# Designing a minibinder for a clostridial 2-amino-4-hydroxy-6-hydroxymethyldihydropteridine diphosphokinase

Target sequence: MADPENLAYISIGSNLGDRAENCRRAMAAIQDHSLQVTKASRLYLTEPVGGIEQPWFANQVVEVRTTLAPRELLARLLAVEHEMGRVRQERWGPRIIDLDLLLYGDRVVQEPDLILPHPRLGERAFVLVPLAEIVPEVKLPNGVSAKNHLHNNQFSEKVLPWPAEDGIIQTDGITFA

Starting binder: NKIEDLIIIAVSEIYDIKDYLKKLKKLKKKAKKGGNGKKYKKKIKKTKKKLIRKIKFLFKVIKILKKLLQ

Modelled complex:
Amino acid sequence: MADPENLAYISIGSNLGDRAENCRRAMAAIQDHSLQVTKASRLYLTEPVGGIEQPWFANQVVEVRTTLAPRELLARLLAVEHEMGRVRQERWGPRIIDLDLLLYGDRVVQEPDLILPHPRLGERAFVLVPLAEIVPEVKLPNGVSAKNHLHNNQFSEKVLPWPAEDGIIQTDGITFA
Amino acid sequence: NKIEDLIIIAVSEIYDIKDYLKKLKKLKKKAKKGGNGKKYKKKIKKTKKKLIRKIKFLFKVIKILKKLLQ
């Protein structure tokens, strides 16, 4: 019998506290018997969008295998956000964790509180760079692969590799040992 | 721009260092109050190790920046 599970892609971001640890904790928190991470991009250091001065983000994208339906998966993500971000005081400021559902198999969903593929998927380098790392050939809403979309377009926000624990420094494709 | 990217990385490391120092202050307070001092000593050691690693990395970034600005 073929596995009834589906593949989905989730953006994980944090710009408050121990940003890398928060992403790791969120990745652990979303998993159970019904949802397992099967691929994880590296972490990236990303420029905040929206013109508000705030700390830069740790961002990554994960592939998950899940038996949850799209709305159930969204509810799981919102529950983890709520639990981790319970003490947030500002609406526009730094966030302990952001979880966004990007893609769910080939599904197209157009509901008031659930739109798949994510409506801004093609506009956000901080999602596209890690997504293209783990699934370069995945199709965006315009029919173009994530890899080709990144190659063919310019994005204003900076996306840098997150500093590795091995002390290697990377900038715009240049590595310092 | 290589210099700009390195400055961004340095600022980000400073943010993490400040956060770890704040965390260490809280853990040291809890260790004094609690009967579970062994648990907090382990967390303090782990946090100190991460902090030292971040500081060493920041100095490495600064060294590269100084070389590029000569």
């Amino acid at each position: 019998m073929a596995d009834p599970e589906n593949l989905a892609y989730i953006s994980i971001g944090s710009n408050l506290g121990d940003r890398a640890e928060n992403c790791r904790r969120a990745m652990a928190a979303i998993q159970d018997h019904s949802l397992q991470v099967t691929k994880a991009s590296r972490l990236y250091l990303t420029e905040p969008v929206g013109g508000i001065e705030q700390p830069w983000f740790a961002n990554q994208v994960v592939e998950v295998r899940t038996t949850l339906a799209p709305r159930e998966l969204l509810a799981r993500l919102l529950a983890v956000e709520h639990e981790m971000g319970r003490v947030r005081q500002e609406r526009w400021g730094p966030r302990i964790i952001d979880l966004d559902l990007l893609l769910y198999g080939d599904r197209v969903v157009q509901e008031p509180d659930l739109i798949l593929p994510h409506p801004r998927l093609g506009e956000r380098a901080f999602v596209l760079v890690p997504l293209a790392e783990i699934v370069p050939e995945v199709k965006l809403p315009n029919g173009v692969s994530a890899k080709n979309h990144l190659h063919n377009n310019q994005f204003s926000e900076k996306v840098l590799p997150w500093p590795a624990e091995d002390g290697i420094i990377q900038t715009d494709g240049i590595t310092f040992a | 721009n290589k210099i700009e990217d390195l400055i961004i990385i340095a600022v980000s490391e400073i943010y993490d260092i400040k956060d770890y120092l704040k965390k260490l202050k809280k853990l040291k307070k809890k260790a004094k109050k609690g009967g579970n001092g062994k648990k907090y000593k382990k967390k303090i050691k782990k946090t100190k190790k991460k902090l030292i690693r971040k500081i060493k990395f920041l100095f490495k970034v600064i060294k590269i920046l100084k070389k590029l600005l000569q």

All structures and binding outcomes here are computer predictions, and none has been measured.

## 1. What does L6M/K50E/F57Y do to the starting binder?

In the starting binder, the first parent, L6 rests on the target's T171, K50 grazes D18 and E21, and F57 lies against P163, G167 and I169. The mutant is predicted to weaken binding and is set aside.

Y57 keeps the same partners, M6 shifts to I169, and E50 has no lasting contact. Elsewhere, some packing is gained and some lost. A carboxylate at position 50 may be unwelcome near the acidic D18 and E21, but the changes cannot be judged separately.

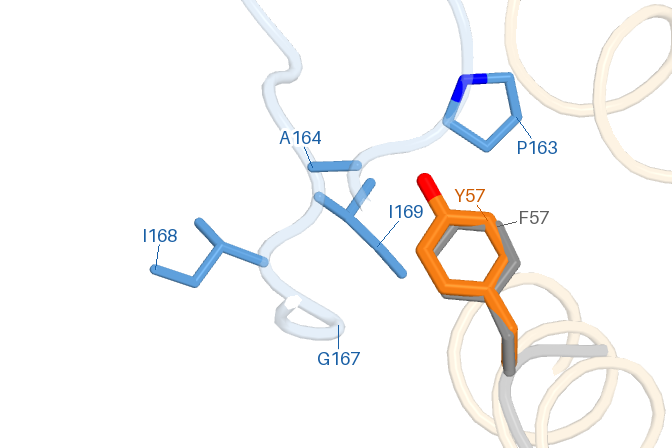
F57Y beside the target's P163, G167 and I169, with the old side chain in gray, the new one in orange and target residues in blue. Only one of the repeated predictions is pictured each time, with dashes for its possible hydrogen bonds; the text goes by what most predictions agree on, which may be fewer bonds.

## 2. How does L6I/Y15W/D19E fare?

The binder's L6 touches the target's T171. Y15 hydrogen bonds to the backbone of G17 and leans on R19 and P55, while the binder's D19 sits against G17 and hydrogen bonds to the backbone of D18. The result is a large predicted loss, so the parent stays.

The mutant has no reliable binding position from which to read contacts. Tryptophan lacks tyrosine's hydroxyl and glutamate is longer than aspartate, so either could upset the fit, as could isoleucine's different shape.

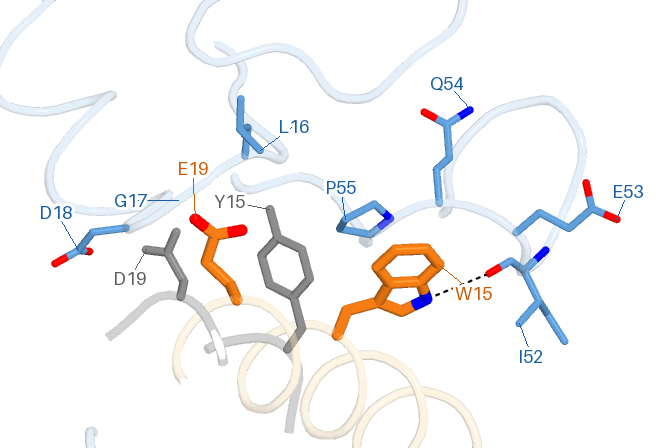
Y15W and D19E near the target's G17, D18 and P55.

## 3. Does K63R make a difference?

K63, on the binder's second helix, has no consistent contact with the target. The change is predicted to be harmless but no real help, and it is not kept.

R63 finds no partner either, although the binder's L6 now touches the target's F176. Exchanging one positive side chain for another away from the interface probably alters little that the target encounters.

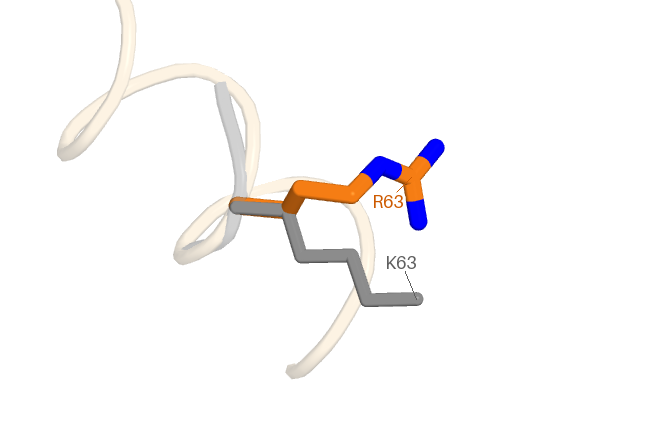
K63R, with no target residue near enough to draw.

## 4. What happens with K2I?

K2, at the start of the binder's first helix, only brushes the target's T171 and I174. This change is predicted to strengthen binding, and the mutant becomes the parent.

I2 settles against T171, I174 and F176, and the binder's D5 gains a hydrogen bond to T171. This patch is largely nonpolar, so a compact hydrophobic side chain likely suits it better than a flexible, charged one.

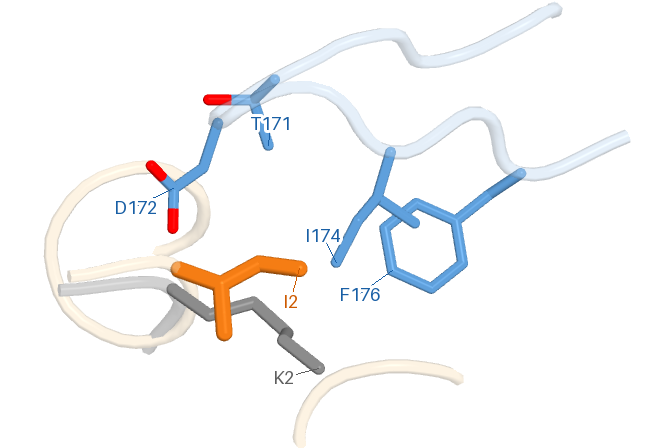
K2I with the target's T171, D172, I174 and F176.

## 5. What is the effect of K23Y?

The binder's K23 forms a salt bridge with the target's D18 in the starting design, but has no stable contact in the current parent. Tyrosine is predicted to be very harmful and is dropped.

No dependable complex emerges, and the parent's contacts do not explain why. Positive charge near the acidic D18 may be useful even without a fixed pairing.

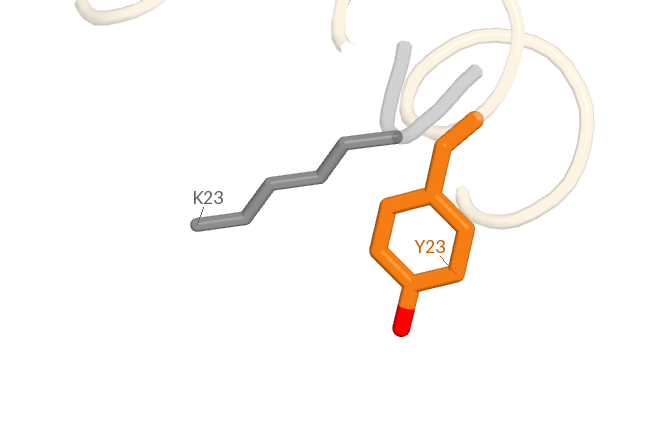
K23Y overlaid on the parent's pose, with no target residue close enough to show.

## 6. What follows from V11K?

V11 lies in the binder's first helix and makes no regular contact with the target. A large predicted loss follows, and valine is retained.

The mutant's placement on the target is uncertain. There is no lost contact to blame, but a long, charged side chain might disturb the binder's own packing beside interface residues I8, S12 and Y15.

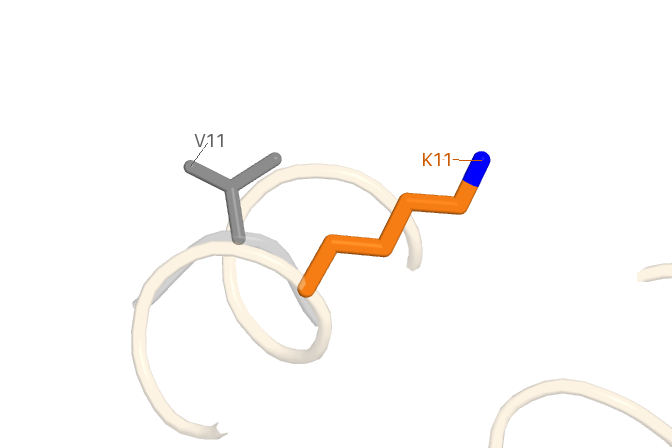
V11K placed on the parent's pose, with no target residue within drawing range.

## 7. How does the binder respond to R53K?

R53, on the second helix, is just within reach of the target's E165. The swap is predicted to weaken binding sharply, leaving the parent in place.

The mutant cannot be positioned with confidence, a result that so faint a contact hardly explains. Lysine preserves the charge, so arginine's reach or its broad guanidinium group may be what counts.

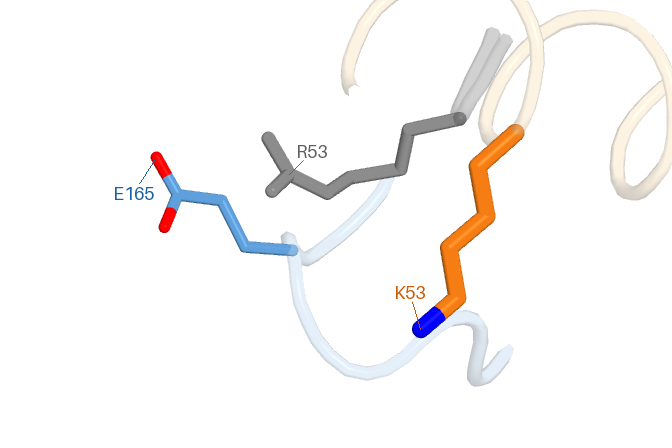
R53K superimposed on the parent's pose, near the target's E165.

## 8. What does D16I do?

The binder's D16 forms a salt bridge with the target's R19. Replacing it brings a steep predicted loss, and the change is discarded.

No convincing binding mode remains. Isoleucine cannot pair with arginine, so the likely cost is the salt bridge, at a target residue that the binder's S12 and Y15 also engage.

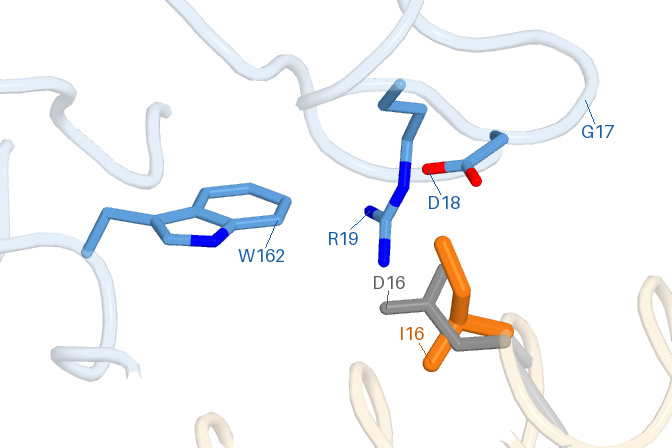
D16I mapped onto the parent's pose, with the target's G17, D18, R19 and W162.

## 9. What comes of K50V?

In this parent, the binder's K50 makes a salt bridge with the target's D18. Valine is predicted to be strongly harmful, so lysine stays.

The mutant lacks a well-defined position on the target. A short, neutral side chain can neither reach nor balance the acidic D18 and E21, which this binding arrangement may depend on.

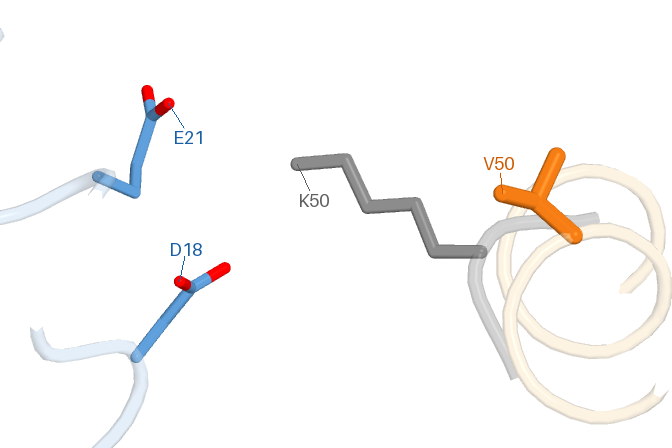
K50V shown on the parent's pose, beside the target's D18 and E21.

## 10. What does L6I do by itself?

The binder's L6 now makes only glancing contact with the target's I169 and T171. The predicted loss is large, and the parent is unchanged.

Again no trustworthy complex is found, and those light contacts offer little explanation. Isoleucine branches nearer the backbone than leucine and may fit the helix or its neighbors less well. This change could account for mutant 2, so Y15W and D19E cannot be judged from that result.

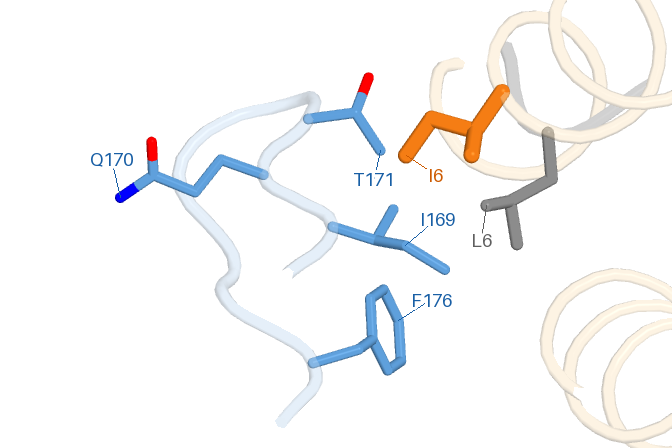
L6I laid over the parent's pose, near the target's I169, T171 and F176.

## 11. How does D19T turn out?

The binder's D19 rests against the target's G17 and hydrogen bonds to the backbone of D18. Threonine gives a predicted gain and joins I2 in the new parent.

T19 still touches G17 but gives up the hydrogen bond. Removing a negative charge beside the target's D18 plausibly relieves enough repulsion to outweigh that bond.

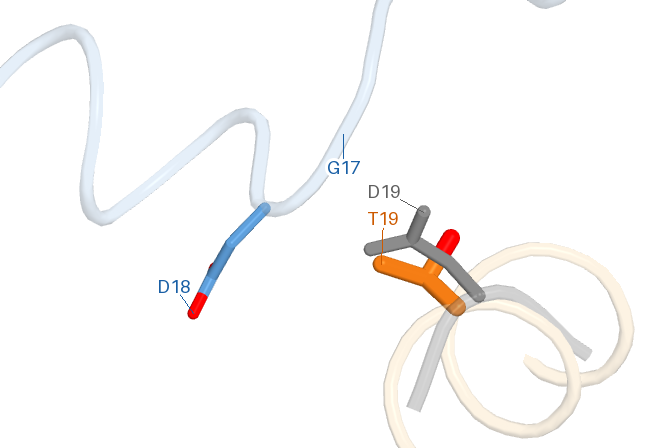
D19T next to the target's G17 and D18.

## 12. What changes with I8M?

The binder's I8 nestles among the target's W56, K158 and L160. Methionine is predicted to weaken binding and is not carried forward.

M8 keeps hold of W56 alone, and a new salt bridge from the binder's E4 to K158 does not compensate. Isoleucine's branched, hydrophobic shape probably fills this site better than a slender, flexible chain.

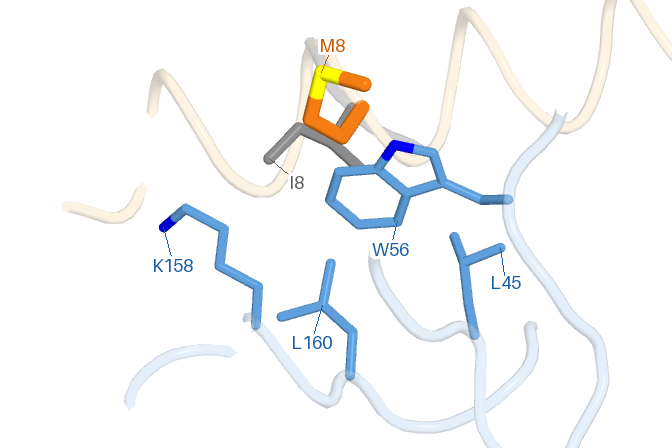
I8M among the target's L45, W56, K158 and L160.

## 13. What is the result of I8T/D16G/R53M?

In the parent, I8 contacts the target's W56, K158 and L160, D16 pairs with R19, and R53 skims E165. Together the changes are predicted to be very harmful, and none is kept.

The mutant has no credible docked arrangement. Threonine offers less nonpolar surface, glycine removes a salt bridge and tends to loosen helices, and methionine lacks arginine's charged tip. Any of these could contribute.

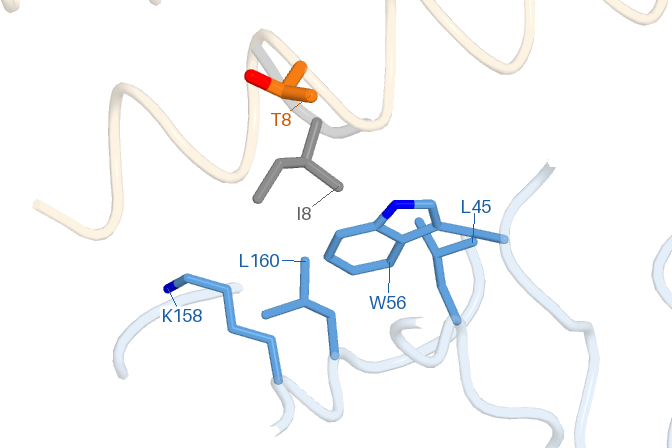
I8T overlaid on the parent's pose, with the target's L45, W56, K158 and L160.

## 14. Where does I2M/I9V/K50D lead?

The binder's I2 lies against the target's T171, D172, I174 and F176, with a backbone hydrogen bond to D172. I9 lightly touches L45, L160, P163, I169 and T171, and K50 pairs with D18. Predicted binding is about level with the parent's, and the parent is retained.

The binder sits differently, however: M2 meets I169, V9 meets L45 and W56, and D50 just grazes G17. New packing may offset the lost salt bridge, so this does not show that K50 is dispensable in the parent's arrangement.

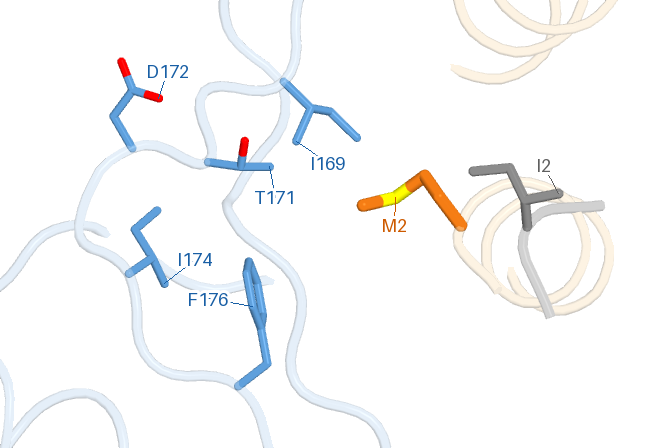
I2M with the target's I169, T171, D172, I174 and F176.

## 15. What does Y20F/F57L/I64L do?

The binder's Y20 touches and hydrogen bonds to the target's D18. F57 covers P163, G167 and I169, and I64 rests on F176. The combination is predicted to be helpful, and all of it is kept.

F20 stays against D18 without the hydrogen bond, and both leucines keep their predecessors' partners. The binder's K60 gains a hydrogen bond to the backbone of F176. The leucines may let the second helix seat better, though no single change can be credited.

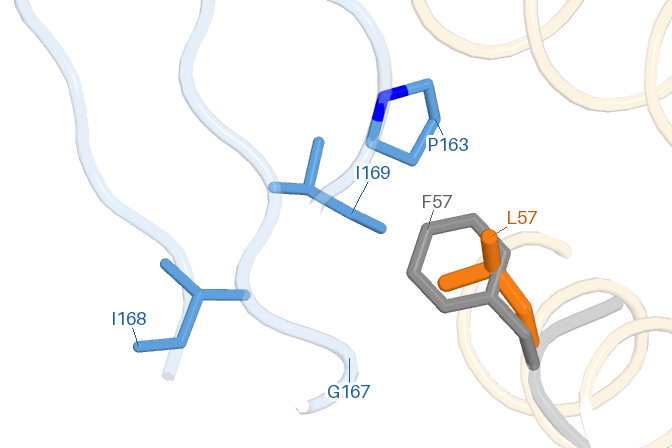
F57L against the target's P163, G167, I168 and I169.

## What does this target want from a binder?

The best design carries K2I/D19T/Y20F/F57L/I64L. Its interface is modelled with confidence, and its predicted binding is far stronger than the starting binder's.

Final binder: NIIEDLIIIAVSEIYDIKTFLKKLKKLKKKAKKGGNGKKYKKKIKKTKKKLIRKIKLLFKVIKLLKKLLQ

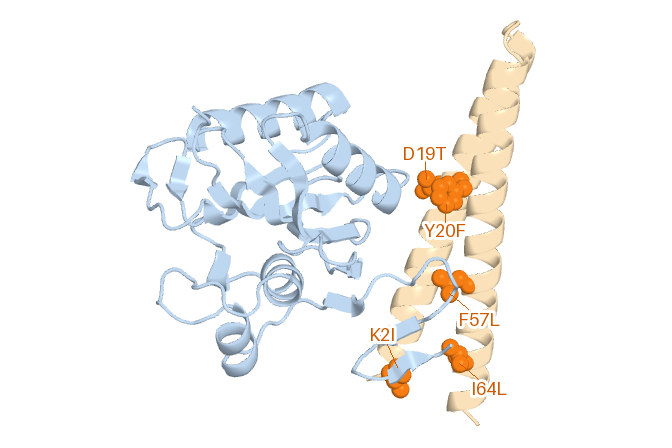
The final complex, with the target in pale blue, the binder in pale orange and the changed side chains as orange spheres.

The predictions favor aliphatic side chains on the target's nonpolar patches: the binder's I2 and L64 on F176, I8 among W56, K158 and L160, and L57 on P163, G167 and I169. They also favor complementary charges, with the binder's D16 opposite R19 and K50 opposite D18 and E21. Beside the target's G17 and D18, neutral threonine is preferred to aspartate at binder position 19, and phenylalanine serves at 20.

Other polar contacts persist without having been tested singly. The binder's D5 bonds to K158 and T171, S12 to R19, Y15 to the G17 backbone, and K60 to the backbone of G167, F176 and A177.

The predictions argue against nonpolar replacements for the binder's D16 or K50, and against methionine at position 8. They also favor keeping L6, V11, K23 and R53, where changes bring large predicted losses even though the original residues have little or no contact with the target.